# A minibinder against a Paracoccaceae cation transport ATPase

The target was a cation transport ATPase from Paracoccaceae.

Target sequence: MRISEGSRAAALLIAGLALAACEGLPGAGGPSRATVTVAGEPIVIAGPPGFCIDRETLNVSDFGAFALMSDCALLASGTRAGADSRAALTASISSGGLGGEGDDPVQSLADLAAFAQTGEGRALLGRSGSANGVRILATQQSGEVLFVLVEDRGPQPIAGVDRRFWRAFLEVKDRMAVLSVLGFEDAGLDPQAGLDLLAAFVAALQRANPA

Starting binder: MRRRSKALEILERELLEEYPDQPPEARFEEGLPIALAEAEDPEEARDAARLIIRLAQGGEGFEEEIEEIRRRYRR

Predicted starting complex, target first:
Amino acid sequence: MRISEGSRAAALLIAGLALAACEGLPGAGGPSRATVTVAGEPIVIAGPPGFCIDRETLNVSDFGAFALMSDCALLASGTRAGADSRAALTASISSGGLGGEGDDPVQSLADLAAFAQTGEGRALLGRSGSANGVRILATQQSGEVLFVLVEDRGPQPIAGVDRRFWRAFLEVKDRMAVLSVLGFEDAGLDPQAGLDLLAAFVAALQRANPA
Amino acid sequence: MRRRSKALEILERELLEEYPDQPPEARFEEGLPIALAEAEDPEEARDAARLIIRLAQGGEGFEEEIEEIRRRYRR
């Protein structure tokens, strides 16, 4: 057997696996999902359809993971963030879970909703570093998921992102996950559309990490 | 004086030492679940939130506040 024929067959099989892992990404701008290890537990970060991970933002350690996701077509093209892209998404995973060992996750989320209303809770859930100008506009608990609509009118909002944004709080494989929908200011993403997108993101994450 | 805080130790390591070149927004978003998951009580969660905010801003000009938080958890 000539080395070129055997090398091509072996390289295609190995490259096929590597290319499938790399080329399984819609739009070629970033992966549609990523497996990260948080304190020894593999967690799959996956977004709703049409969102891909910005590889340059992916951060993983023993204590947590962070990923920013945006429209796959936007990542692939590197241009035109406007009319076709309505939001960026973030996923943050911690090594710890909701509440203490043995705690009821539903009750832990109810406690979190109450904490969100305090000055410290508002400062933490906002983006400006202060409770001043932070309001919790809505909370919705659906079983073991808490959705919070936050408005932060503080002096240092991120440019181009709506001052109102959704966060979701849940556990994935005993790790705390915080998901956010950061609507672009000029996209006009209303609160209900933001909630629908965040619910799809929660569902995608849960499907990727079955119990 | 309180026991040493796992949450604060993780936050300082993750936000300053492991990833010093991250933009402030990424640092803040990474710190949020750590504060919520690792703090043992509401007072520790409040101190963790304050620490995240100051470390995401780079810590400059807030050294006294950061040290005051650290002192609460020194043993």

Every structure and effect reported here was computed rather than measured.

## 1. Mutant I34N

I34, in the binder's second helix, had no assignable contacts because the starting design could not be placed reliably on the target. Under I34N, predicted affinity went down. The mutant's placement was also uncertain, leaving the loss unexplained, and the starting design remained the baseline.

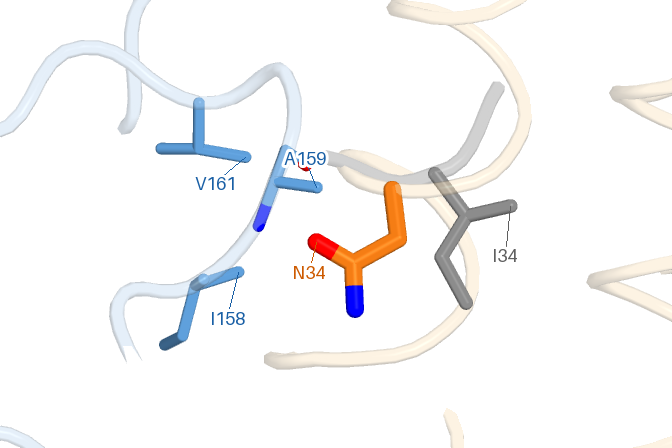
I34N near target I158, A159 and V161 (blue), with the old side chain gray, the new one orange and the old binder superposed on the new pose. Only one of the repeated predictions is pictured each time, with dashes for its possible hydrogen bonds; some don't hold up in repeat predictions, and the text doesn't count them.

## 2. Mutant R46N

Asparagine replaced R46 in the binder's third helix, where contacts were likewise unknown. The computed verdict was an impaired binder. No dependable arrangement emerged to suggest why, and arginine stayed.

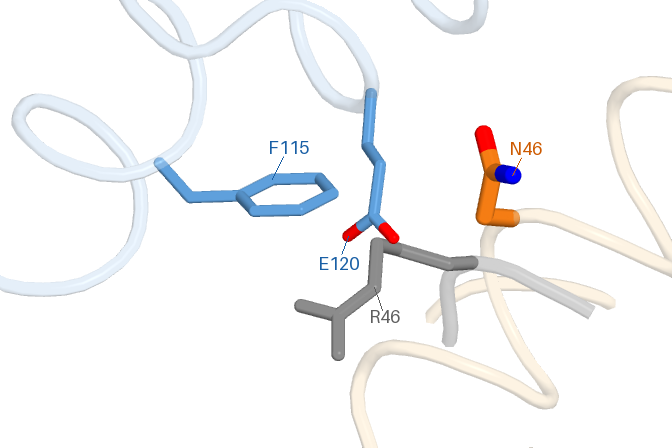
R46N with target F115 and E120.

## 3. Mutant Q22L, A26K

These replacements altered a binder loop (Q22) and the second helix (A26), neither at a position with established partners. Predicted binding strength seemed lower than for the baseline. The complex remained ill defined, and the pair was dropped without either being singled out.

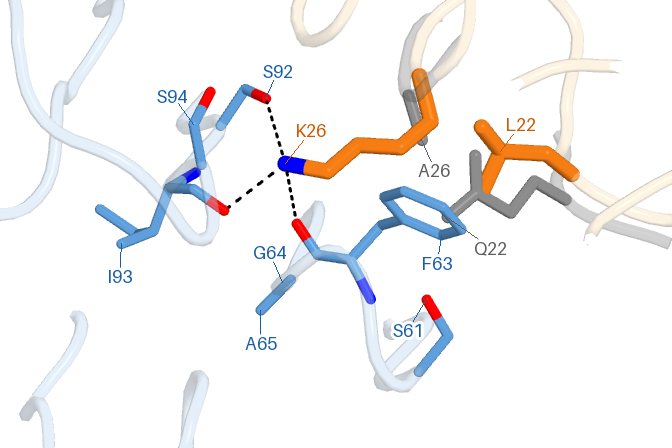
Q22L and A26K near target S61, F63 and S92, with the old binder superposed on the new pose.

## 4. Mutant E29D, P33A, E38F

Three second-helix residues, all without defined contacts, changed together. With these swapped in, the design ended up a stronger predicted binder and became the baseline.

It now had a credible position on the target. Binder D29 lay against target F66, hydrogen-bonded to T90 and formed a salt bridge with R167. A33 grazed target S92, S94, M176 and V178, while F38 met target S95 and G96. Removing proline may have steadied the helix, although that replacement was not tested alone.

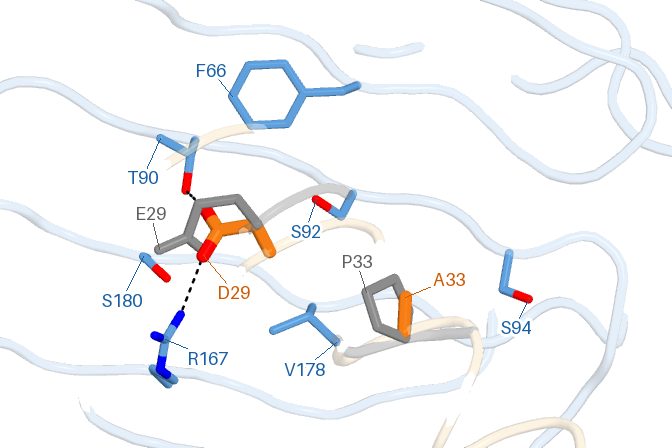
E29D and P33A with target F66, T90, S92 and R167.

## 5. Mutant E30K

E30, in the second helix, rested against target G64. E30K was expected to improve binding and was carried forward.

Lysine kept that contact and added hydrogen bonds to target N59 and S61, plus a backbone hydrogen bond with S92. Elsewhere, binder I53 reached target A123, while binder E18 let go of N59 and S61. A long hydrogen-bond donor probably suited this polar strand better than a carboxylate did.

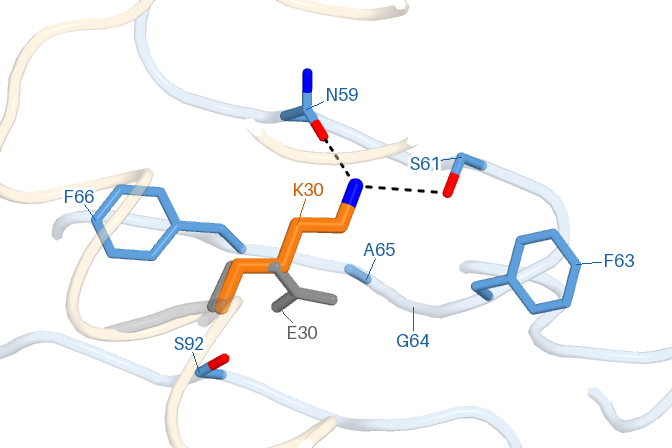
E30K with target N59, S61, G64 and S92.

## 6. Mutant F28P, L36D

In the second helix, F28 touched target G129, and L36 lay against target L112, F169 and M176. Introducing F28P and L36D sharply lowered predicted binding, and neither was kept.

The binder could no longer be placed reliably. Proline could have distorted the helix, and aspartate could have disrupted a hydrophobic contact, but this mutant did not separate the two.

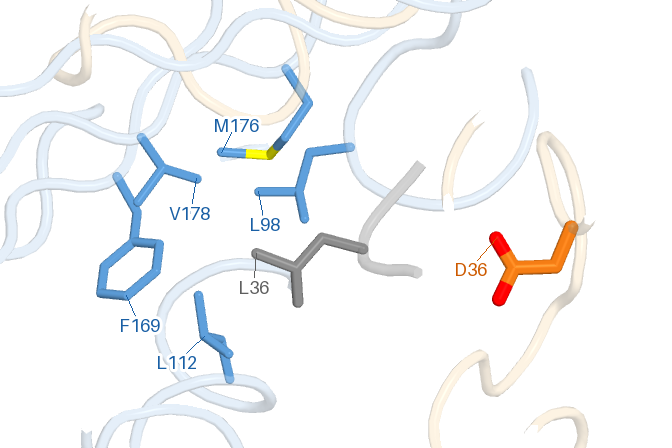
L36D, superposed on the baseline pose, with target L112, F169 and M176.

## 7. Mutant E25A

E25, early in the second helix, contacted the target's loop residues R127 and I158. Under E25A, modelled affinity fell, so glutamate stayed.

Alanine retained only I158, and binder A33 lost contact with target S94. Glutamate's reach, and perhaps its negative charge near R127, seemed useful.

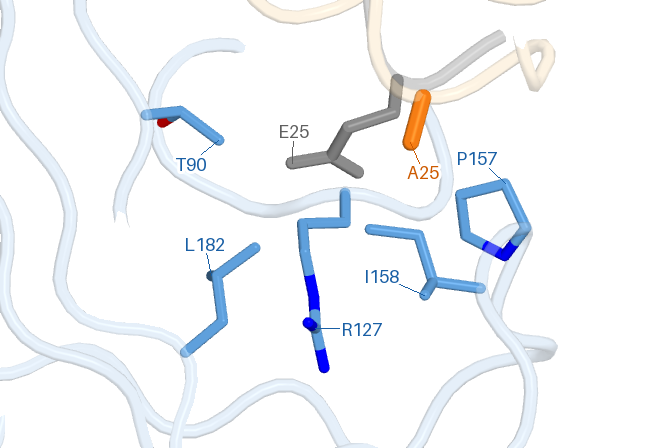
E25A with target R127, P157 and I158.

## 8. Mutant L36D

Here binder L36, the partner of target L112, F169 and M176, was replaced alone. The predicted verdict was a severely impaired binder, and the baseline stood.

Aspartate was sufficient to leave the complex undefined, even with F28 intact. The likely cause was the cost of stripping water from a charged group to set it against nonpolar side chains.

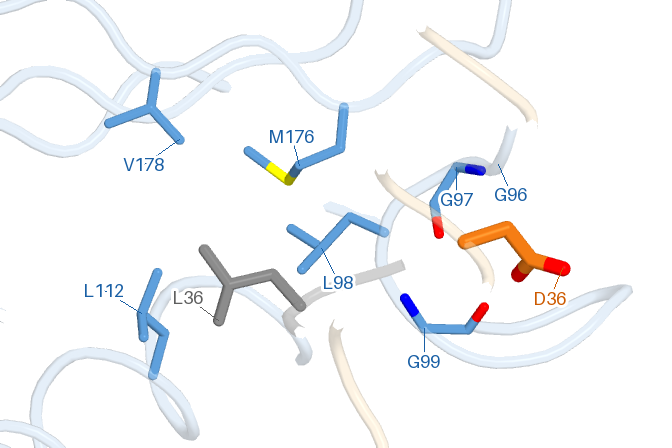
L36D, superposed on the baseline pose, with target L98, L112, M176 and V178.

## 9. Mutant D29E

Binder D29 touched target F66, hydrogen-bonded to T90, made a backbone hydrogen bond with S92 and formed salt bridges with R127 and R167. With the original glutamate restored, computed binding strength appeared higher than for the baseline, and the replacement was kept.

E29 preserved all of these except the T90 bond. Binder Q22 and A35 gained target N59 and L124, respectively, and F28 shifted from target G129 to R127. Binder L32 lost target F169, and L36 lost target L112. The extra methylene may have let the helix settle differently while maintaining both salt bridges. The gain in mutant 4 therefore probably came from P33A, E38F or both.

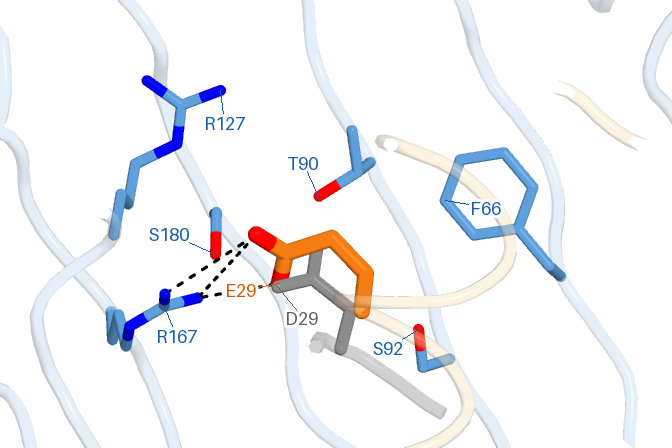
D29E with target F66, R127 and R167.

## 10. Mutant A33E, L36Q, R46K

Binder A33 touched target S92; L36 met target L124, F169 and M176; and R46 lay against target E120. With all three replacements, the design ended up a far weaker predicted binder and was set aside.

No reliable placement survived. A polar residue at position 36 was a plausible cause, given L36D, but crowding at 33 or the change at 46 could have contributed.

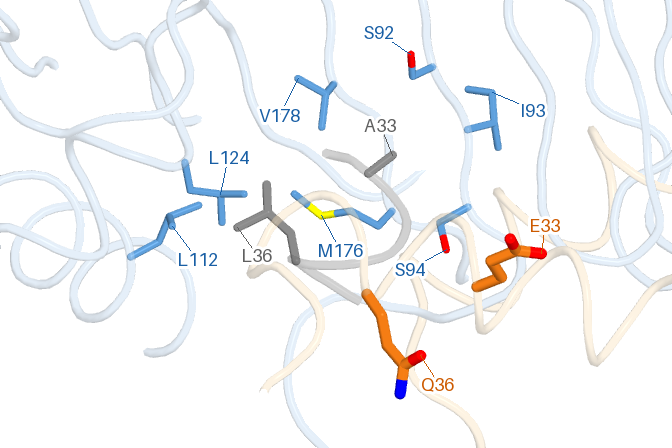
A33E and L36Q, superposed on the baseline pose, with target S92, L124 and M176.

## 11. Mutant Y19L, I53A

The binder's loop residue Y19 hydrogen-bonded to the backbone of target V60 and touched S61, while third-helix I53 met target G129. Together, Y19L and I53A were expected to improve binding, and both entered the baseline.

L19 now contacted target N59, which binder Q22 released, and A53 met target S128. Binder K30 gained contact with target A65 and a hydrogen bond to the G64 backbone. Smaller side chains may have allowed a closer fit, though neither could be credited separately.

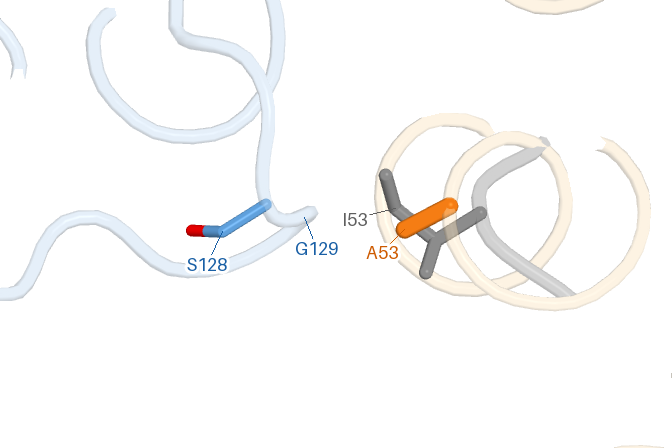
I53A with target S128 and G129.

## 12. Mutant Q57Y

Q57, in the third helix, only brushed target P157. Introducing Q57Y greatly lowered predicted binding, so glutamine stayed.

Tyrosine rested on P157 and hydrogen-bonded to the backbone of target R127. Farther away, binder R13 lost target F63, and packing against target N59 passed from binder L19 to K30. The bulky ring may have shifted the binder, gaining local contacts at the expense of the overall fit.

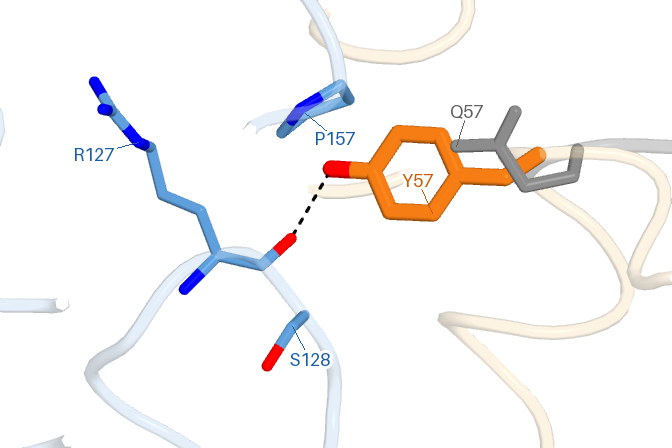
Q57Y with target R127, S128 and P157.

## 13. Mutant A49H

A49, also in the third helix, sat against the target's helical residues A123 and L124. Under A49H, computed affinity dropped steeply, and alanine was retained.

Histidine touched the same partners, but binder P42 lost target E120 and A53 lost target S128. A ring in a space suited to a methyl group probably wedged the helices apart.

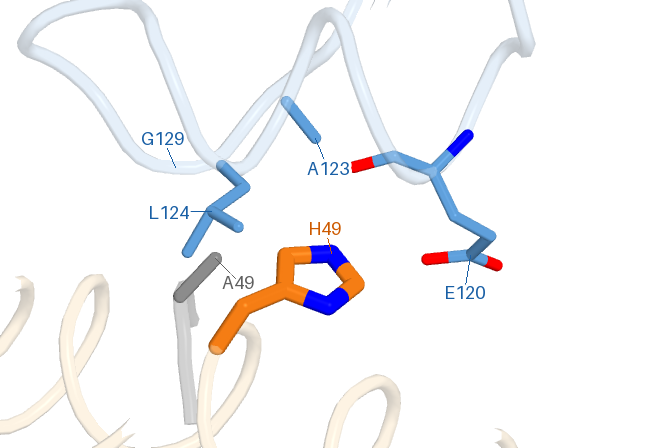
A49H with target E120, A123 and L124.

## 14. Mutant E14R, I34V

First-helix E14 hydrogen-bonded to target S61 and lay against F63, while binder I34 grazed target F63 and S94. The modelled verdict on E14R with I34V was a greatly impaired binder, and the pair was dropped.

R14 kept the S61 bond, and binder E18 added another, but neither replaced residue reached F63. Uncovering that aromatic ring may have mattered, although the contacts did not clearly explain so large a loss.

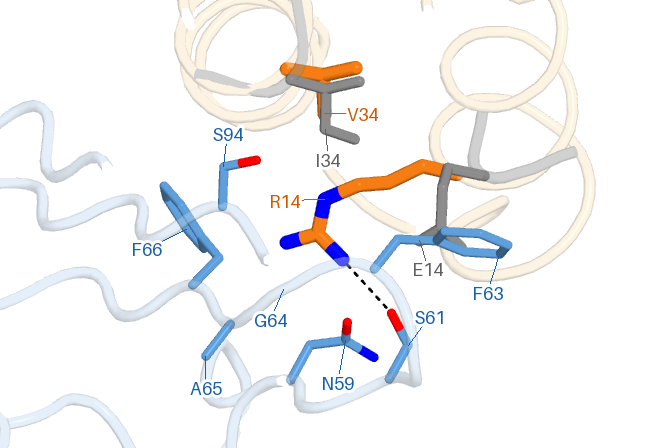
E14R and I34V with target S61, F63 and S94.

## 15. Mutant A37T, R50I

Second-helix A37 touched target G96, and third-helix R50 scarcely reached target G129. Predicted binding strength for the double mutant seemed higher than for the baseline, and both replacements were kept.

T37 retained G96 and hydrogen-bonded to target S94, whereas I50 remained peripheral. Binder A33 lost target S92, and F38 lost G96. The new hydroxyl offered a plausible explanation, but its effect was not isolated from that of R50I.

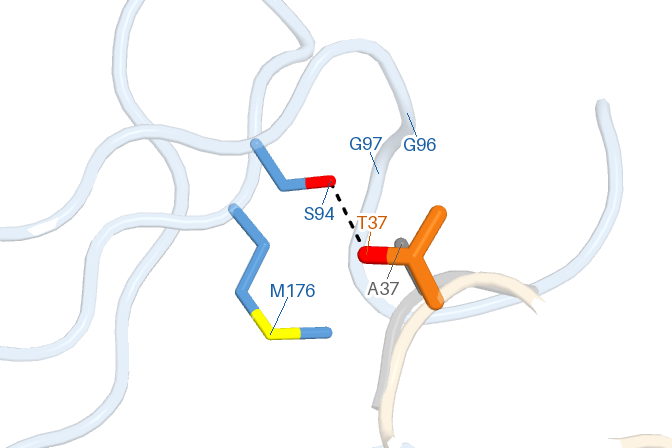
A37T with target S94 and G96.

## What the target favored

Mutant 15 was the best design, with far stronger predicted binding than the start. It carried Y19L, E30K, P33A, A37T, E38F, R50I and I53A.

Final binder: MRRRSKALEILERELLEELPDQPPEARFEKGLAIALTFAEDPEEARDAAILIARLAQGGEGFEEEIEEIRRRYRR

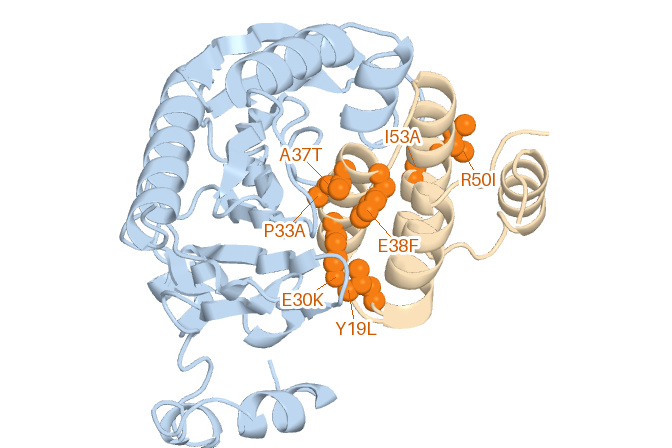
The final complex, with the target pale blue, the binder pale orange and side chains that differ from the start as orange spheres.

The predictions favored an interface centered on the binder's second helix. Its polar contacts called for glutamate at 29 opposite target R167, lysine at 30 beside target N59 and S61, and possibly threonine at 37 near target S94. Glutamate was also preferred to alanine at 25. Leucine at 36 covered the target's hydrophobic L124, F169 and M176, supported by binder L32 and A35. On the flanks, a small residue at 49 fitted against target A123 and L124, while binder I10, R13, E14 and F38 covered target F63.

The predictions argued against aspartate at 36 and bulky rings at 49 or 57. Less certainly, because the evidence came from combined replacements, they disfavored other polar residues at 36, proline within the second helix and changes that uncovered target F63.